User: The site on this YopX protein domain-containing protein poses a mixed chemical problem: it is mostly loops, where greasy side chains lie among charged ones and backbone groups. What suits such a surface?

Target sequence: MLPMKVWDEQEKRMWFVQSLHIEDEWIRANDGSIYGEKKDLVRNFKLLYPTAQTDKNGQPIYQGDIVKVDNHPLQTKDIDNLNIKVGMDINGLYVVEYIEEEMAFVIGNLKPRAVIRHAEVVGNIYETPHLLEGES

Starting minibinder, 70 residues: NYFKAWRKKAAKAKRKVRKIIRKLKKQGGDIPRNKRIIKELRKHLDQLDEFEKHVNEEEKEQEELEKRHQ

Here is the predicted structure of the unmutated complex.
């Protein structure tokens, strides 16, 4: 059972939710250290949900994560150096999104199961947004 | 829906692979180089079929979940 994460816009910092207090609308959050604790109103955080999936290294995948799909067996390749390209352009960087209309998480318009064996969490759009800029 | 684009890409990739296999067989399916390439292409085709199977299974699971939320 994985905790939610929250992004703290004020401190520019990611926290794990320790407890959510619905009636008073506040969150107790921690960074995994003894003294790394914060209490603040829910509205001051961006809530990020776990997808219940893990990447190829066992790292939990969360909403807003950036995953790198690499060495996918269906990735476009040249057969025997004949300049004959087969496959699909499936490798790349993707943002993990929740699609509310589908009530589902997607990675590059695919359900996570289609790519997670070849995916590695490399950051997220809050802490490392620039990862999406340098794709070349 | 979101699965349709990738299903189309996989179908296109499969058609291209099959076309190449037919071409190599016409040149000479018993030629050792062509045999090795055809074997590799058939493995790729099986992987594309497996990919499509997973996409179809996930779509079916999603449709069942949507019914439960009604």
């Amino acid at each position: 059972m994985l905790p939610m994460k929250v992004w703290d816009e004020q401190e520019k910092r990611m926290w794990f939710v320790q407890s959510l207090h619905i009636e008073d609308e506040w969150i107790r959050a921690n960074d995994g250290s003894i003294y790394g604790e914060k209490k603040d109103l829910v509205r001051n955080f961006k809530l990020l949900y776990p997808t219940a999936q893990t990447d190829k290294n066992g790292q939990p995948i969360y909403q807003g994560d950036i995953v790198k799909v690499d060495n996918h067996p269906l990735q476009t390749k040249d057969i025997d150096n004949l300049n004959i390209k087969v496959g699909m352009d499936i490798n790349g960087l993707y943002v993990v999104e929740y699609i509310e209309e589908e009530m589902a998480f997607v990675i590059g318009n695919l359900k996570p199961r289609a790519v997670i064996r070849h995916a590695e969490v490399v950051g997220n759009i809050y802490e490392t947004p620039h990862l999406l800029e340098g794709e070349s | 829906n979101y699965f349709k684009a990738w299903r189309k890409k996989a179908a296109k990739a499969k058609r291209k692979v099959r076309k190449i296999i037919r071409k190599l067989k016409k040149q000479g399916g018993d030629i050792p180089r062509n045999k090795r390439i055809i074997k590799e292409l058939r493995k790729h085709l099986d992987q594309l079929d497996e990919f499509e199977k997973h996409v179809n299974e996930e779509e079916k699971e999603q449709e069942e979940l949507e019914k439960r939320h009604q």

Expert: The binder meets that surface with two helices, and each mutant is compared with the baseline, the best design up to that point. All structures and binding effects here are computed predictions, with no experimental measurement behind them.

User: Binder L41, in helix 2, rests against target I79 and V86. Would L41D make the complex more or less stable?

Expert: Far less stable, by prediction. The mutant has no reliable bound arrangement, so its contacts cannot be read. A likely cause is the cost of stripping water from a carboxylate beside hydrophobic side chains. Leucine stays.

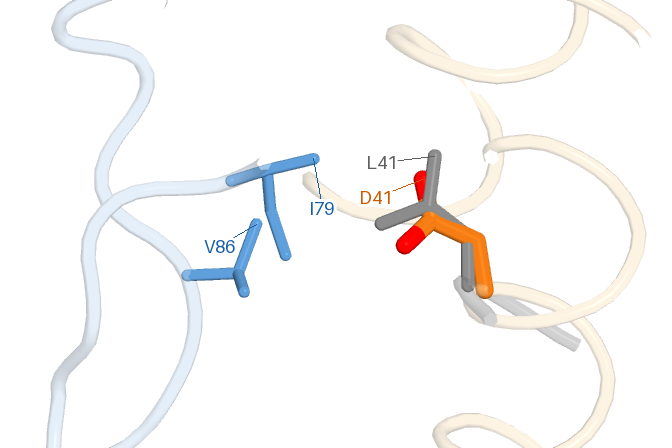
L41D laid onto the earlier design's pose near target I79 and V86, with the old side chain gray, the new one orange and target residues blue. Throughout, dashed lines are the polar contacts of just the one model drawn; some don't hold up in repeat predictions, and the text doesn't count them.

User: Binder I37, also in helix 2, leans on target D80. Tag I37Y as better, worse or a tie.

Expert: Worse, by a large predicted margin. The binder cannot be placed with confidence. Perhaps the long, rigid tyrosine does not fit where the compact isoleucine sits.

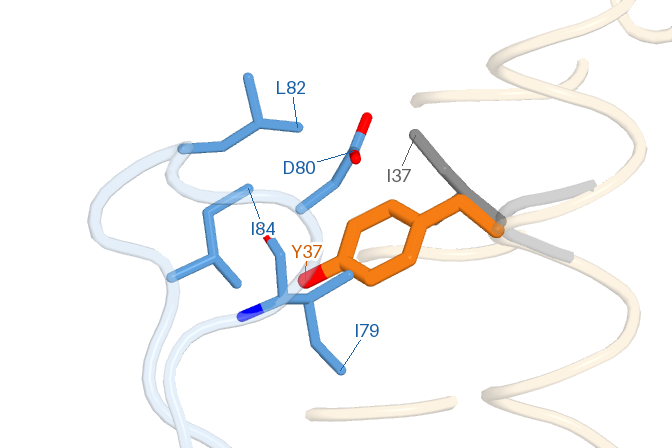
I37Y laid onto the earlier design's pose, with target I79, D80, L82 and I84.

User: In helix 1, binder F3 lies against target K111. Does F3W make the binder stick better?

Expert: No, predicted binding stays roughly where it is. Tryptophan lies against the same lysine, so the larger ring seems to add little. Elsewhere, binder W6 gains contact with target N109, while binder Q62 loses its hydrogen bond to the target's E102 backbone.

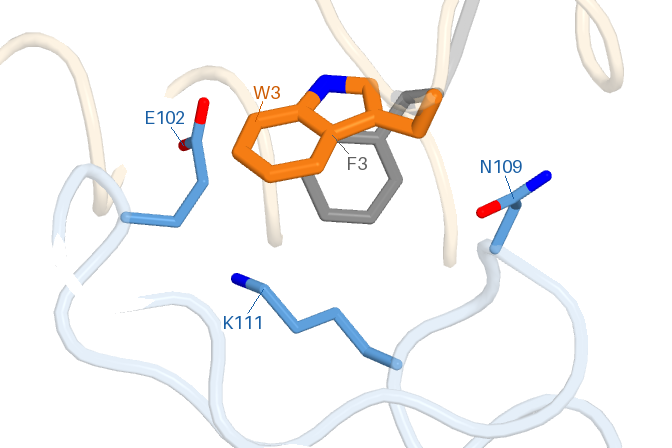
F3W with target E102, N109 and K111.

User: Binder E40, in helix 2, only grazes target I79. What is the expected outcome of E40K?

Expert: Probably improved binding. The lysine forms a salt bridge with target D80, so the replacement plausibly turns a repulsion between acids into an attraction. Binder I37 also settles against target L82 and I84, and binder W6 against target N109. E40K enters the baseline.

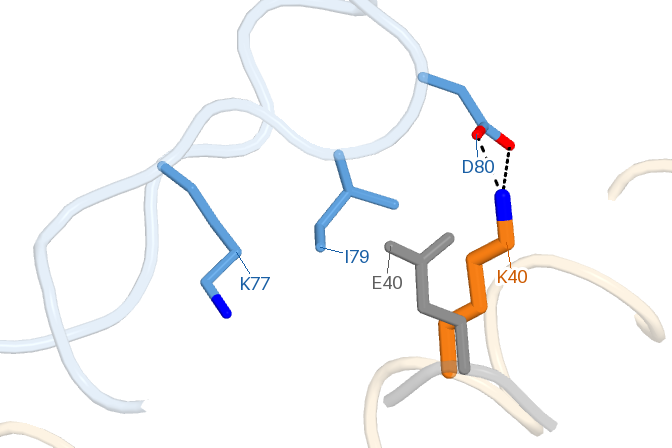
E40K with target K77, I79 and D80.

User: With binder K40 now paired to target D80, does K40R reduce affinity?

Expert: Yes, it reduces predicted affinity. Arginine keeps the salt bridge, and binder L41 even gains contact with target V86, so the contacts do not explain the loss. Positive charge alone is apparently not enough, and lysine stays.

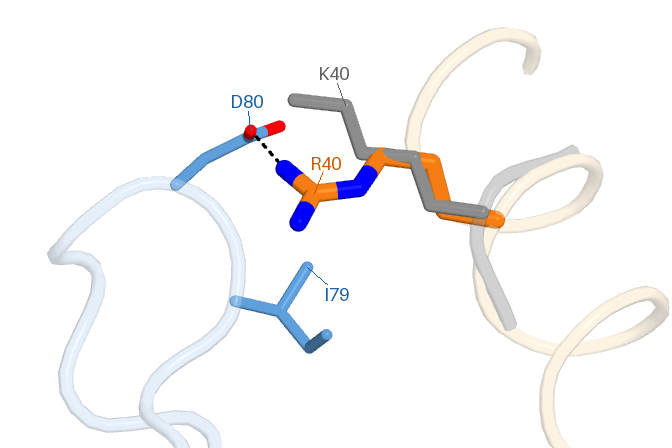
K40R with target I79 and D80.

User: Back at binder F3, which touches target K111, would F3K leave the complex more or less stable?

Expert: About equally stable, as modelled. The new lysine forms a salt bridge with target E102 but also sits near the positive charge of target K111. Attraction and repulsion may cancel, and the baseline keeps phenylalanine.

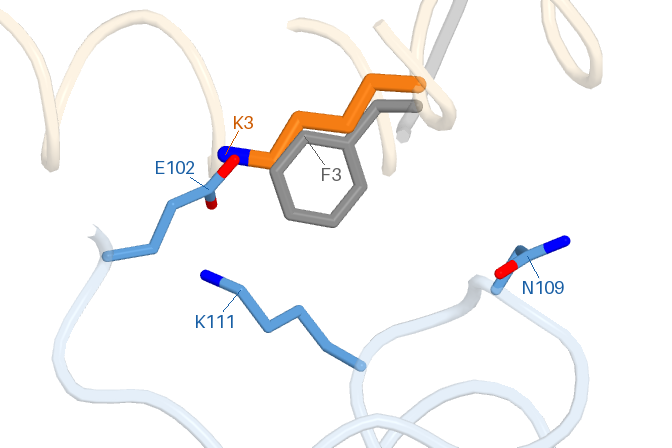
F3K with target E102, N109 and K111.

User: Binder W6, in helix 1, contacts target M88, I90, N109 and L110, and hydrogen-bonds to the target's G108 backbone. Is W6R better, worse or a tie?

Expert: Worse, in the prediction. Arginine retains only target L110, although binder Y2 picks up target L110 and K111, including a backbone hydrogen bond. Arginine probably gives up tryptophan's interactions without making a hydrogen bond of its own, and its charge may be unwelcome near target K111.

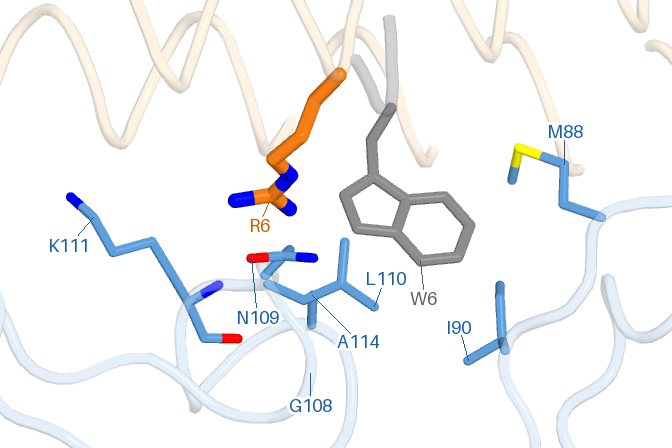
W6R with target M88, I90, G108, N109, L110 and K111.

User: Binder Y2, at the start of helix 1, sits against target I99, E102 and N109. Does Y2R help the binder stick?

Expert: No, computed binding is about the same. Arginine forms a salt bridge with target E102, touches target N109 and hydrogen-bonds to its backbone. These polar gains may just offset lost packing, both here on target I99 and between binder F3 and target K111. Tyrosine stays.

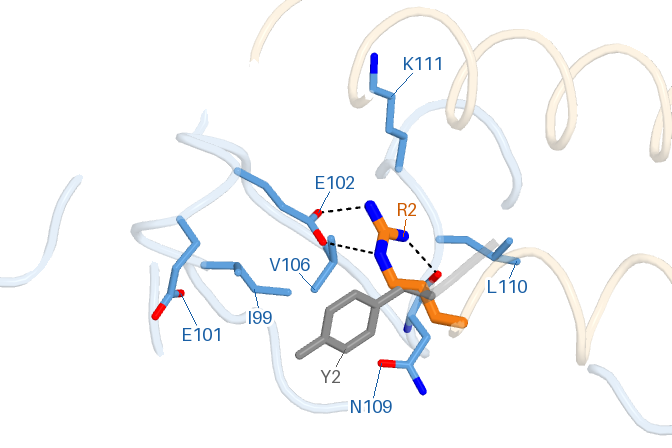
Y2R with target I99, E102, N109 and K111.

User: Further along helix 1, binder I20 meets target I84. What outcome is expected from I20M?

Expert: Probably diminished binding. Methionine still meets target I84, so the contacts show no clear cause. One possibility is that branched isoleucine presents a firmer surface, whereas methionine must give up more freedom of motion to make the same contact.

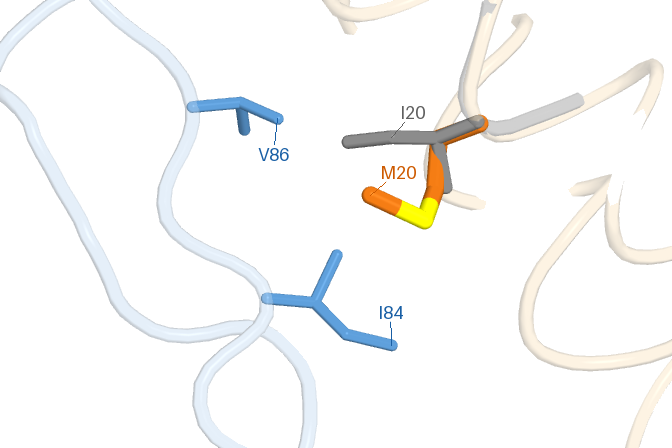
I20M with target I84 and V86.

User: Binder L48, in helix 2, touches both L74 and M88 of the target. Does L48M lower affinity?

Expert: Yes, it is predicted to. Methionine keeps target M88 but loses target L74, and binder F51 comes away from target M88. New contacts elsewhere, such as binder A10 with target M88, do not make up the difference. Leucine's forked end seems better shaped to span this patch.

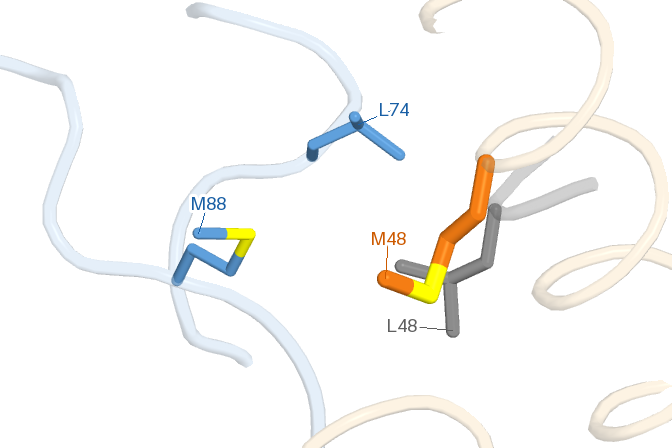
L48M with target L74 and M88.

User: Near the end of helix 2, binder H69 brushes target M103. With H69I, would the complex be more or less stable?

Expert: About equally stable, by prediction. Isoleucine brushes target M103 just as lightly, and binder Y2 gains contact with target V106. The position is probably too peripheral for extra hydrophobicity to matter, and the replacement is not kept.

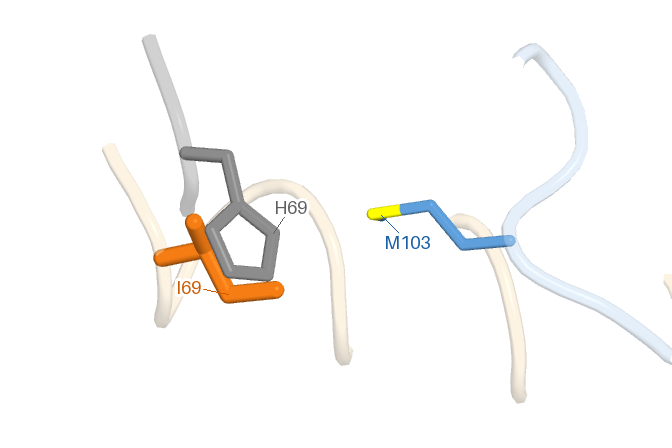
H69I with target M103.

User: Binder A10, in helix 1, makes faint contact with target M88. Which tag fits A10S: better, worse or tie?

Expert: Worse, as computed. Serine has no lasting contact with the target. Binder H44 also loses a hydrogen bond to the target's G87 backbone, and binder L48 separates from target M88. An unpartnered hydroxyl may disturb this greasy patch, and serine also favors a helix less than alanine does.

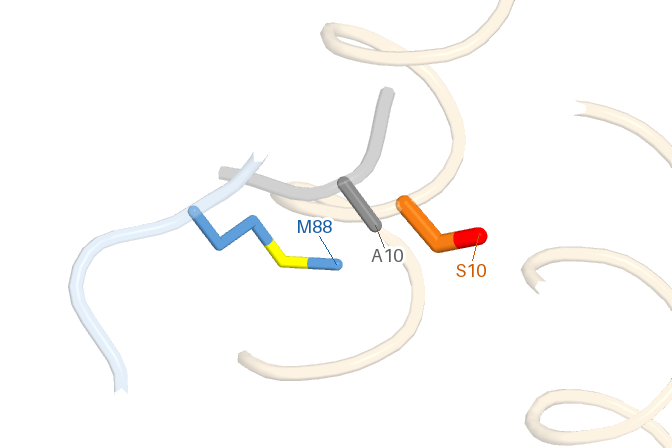
A10S with target M88.

User: In the current baseline, binder L41 touches target I79 and V86 only lightly. Does L41E make the binder hold on better?

Expert: No, it makes predicted binding far worse, and no trustworthy placement emerges. Glutamate reaches further than aspartate yet fares similarly, which suggests that an acid is unwelcome beside these hydrophobic residues at either length. A light contact does not make a position free to change.

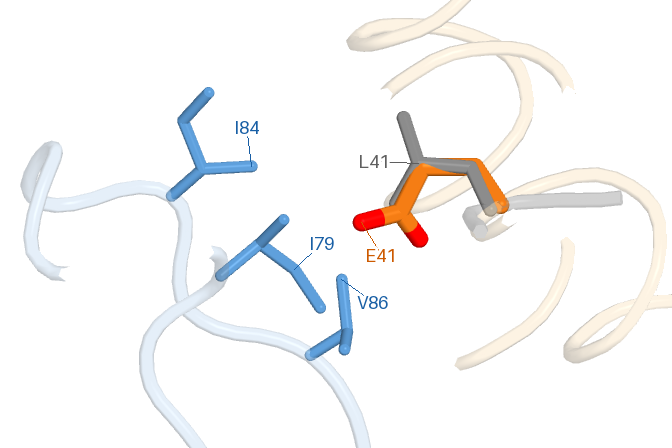
L41E laid onto the earlier design's pose, with target I79, I84 and V86.

User: Binder F51, in helix 2, nestles among target L74, M88, I90 and L110. What is the expected effect of F51I?

Expert: Probably greatly diminished binding. The bound geometry becomes too uncertain to describe. Isoleucine is hydrophobic too, but it likely lacks the reach and broad face that let the ring cover these separate parts of the target.

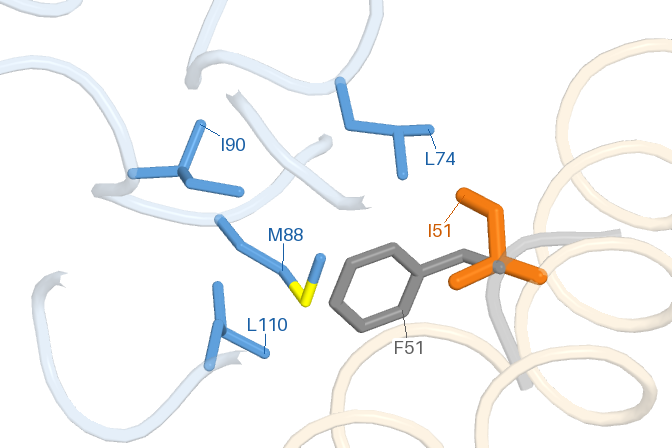
F51I laid onto the earlier design's pose, with target L74, M88, I90 and L110.

User: Binder H54, in helix 2, has no persistent partner on the target. Does H54D reduce affinity?

Expert: No, it raises predicted affinity. Aspartate forms a salt bridge with target R117, probably putting an idle position to use beside a basic stretch. Packing shifts too: binder W6 gains target P112 but loses its hydrogen bond to target G108, and binder F51 trades target L110 for V115. H54D joins E40K in the baseline.

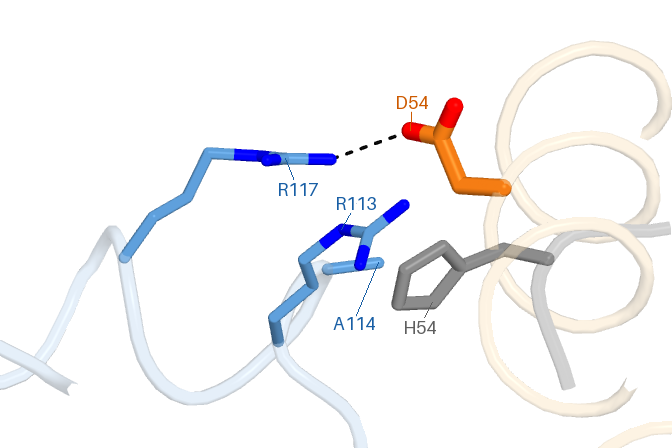
H54D with target R113, A114 and R117.

User: Binder A5, in helix 1, makes no consistent target contact. Would A5M give a more or less stable complex?

Expert: The modelled complex is about equally stable. Methionine finds no partner either, presumably because the position lies too far from the target. Alanine stays.

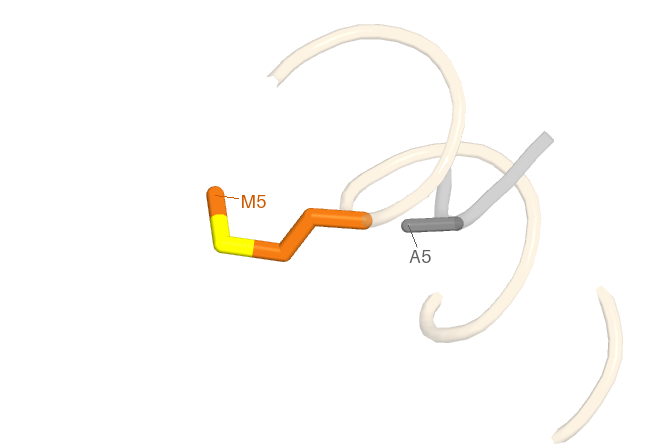
A5M, with no target residue close enough to be drawn.

User: Binder R36, in helix 2, forms a salt bridge with target D80. Is R36M better, worse or a tie?

Expert: A predicted tie, so arginine stays. Methionine only skims target D80, and the bridge is gone. Binder K40 may already satisfy that acid, leaving the arginine dispensable.

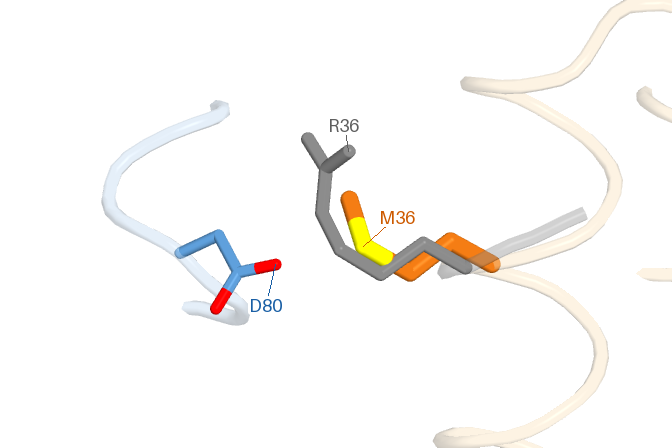
R36M with target D80.

User: Binder Q47, in helix 2, rests on target L74. Does Q47M tighten binding?

Expert: No, predicted binding hardly moves. Methionine touches both P73 and L74 of the target, and binder F51 gains target P73 while losing target M88 and V115. Despite other added contacts, packing seems to be redistributed with no net benefit. Glutamine stays.

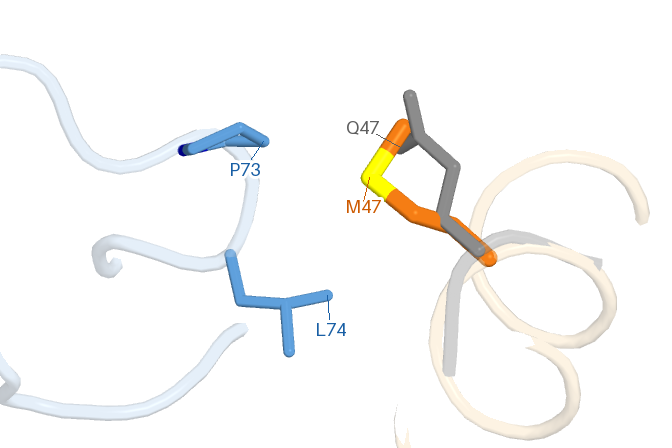
Q47M with target P73 and L74.

User: Binder W6 now lies against target I90, P112 and V115. What binding outcome is expected for W6Q?

Expert: Probably improved binding. Glutamine sits against target L110 and K111 and hydrogen-bonds to the K111 backbone. Binder Y2, F3 and A13 gain contacts with target V106, K111 and M88, respectively, while binder F51 loses target V115 and binder E58 loses target P112. A smaller, neutral amide may suit this loop's backbone and let helix 1 settle. Arginine is judged against an earlier baseline, so the two are not directly comparable. W6Q is carried forward.

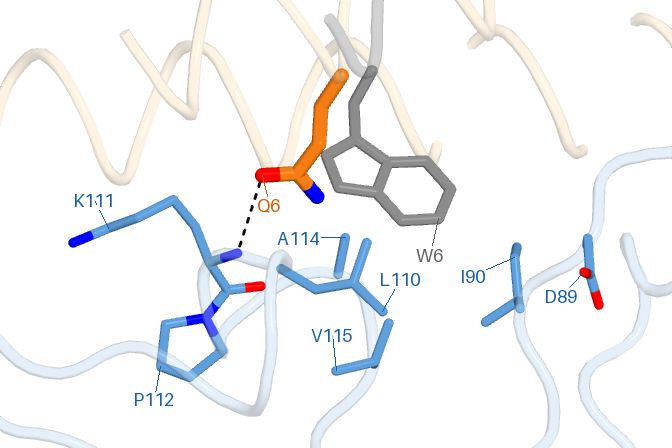
W6Q with target I90, L110, K111, P112 and V115.

User: Which design ranks highest overall?

Expert: The one combining W6Q, E40K and H54D. It is predicted to bind far better than the start, with a confidently modelled interface.

Its sequence: NYFKAQRKKAAKAKRKVRKIIRKLKKQGGDIPRNKRIIKKLRKHLDQLDEFEKDVNEEEKEQEELEKRHQ

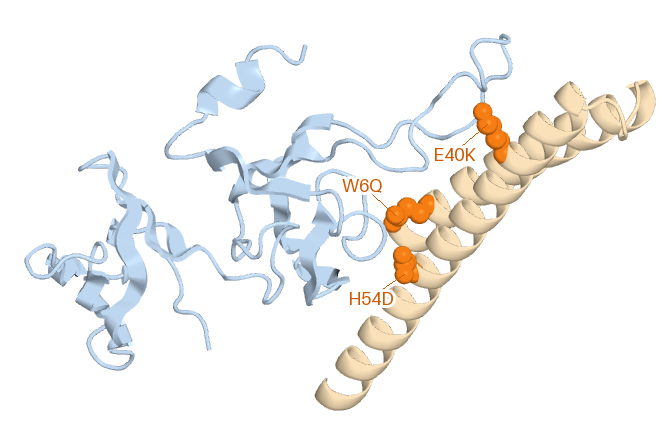
The whole final complex, with the target pale blue, the binder pale orange and the side chains that differ from the start as orange spheres.

User: What does this target want from a binder?

Expert: The predictions favor a well-fitted hydrophobic center. Binder F51 and L48 cover target L74 and M88, while binder I20, I37 and L41 line the target's loop from I79 to V86. Shape appears to matter: an aromatic ring at binder position 51, branched aliphatic side chains at 20, 37, 41 and 48, and alanine at 10.

Around that center, they favor matched polar groups: lysine at binder position 40 for target D80, aspartate at 54 for target R117, and neutral glutamine at 6 for the target's K111 backbone. Binder E57 and E61 also pair with target R113, though no mutant tests them.

They argue most strongly against an acid at binder position 41, tyrosine at 37 and isoleucine at 51, and also against methionine at 20 or 48, serine at 10, and arginine at 6 or 40. The replacements at binder positions 2, 3, 5, 36, 47 and 69 change predicted binding little, so an added contact or salt bridge has to be weighed against what it displaces and which charges lie nearby.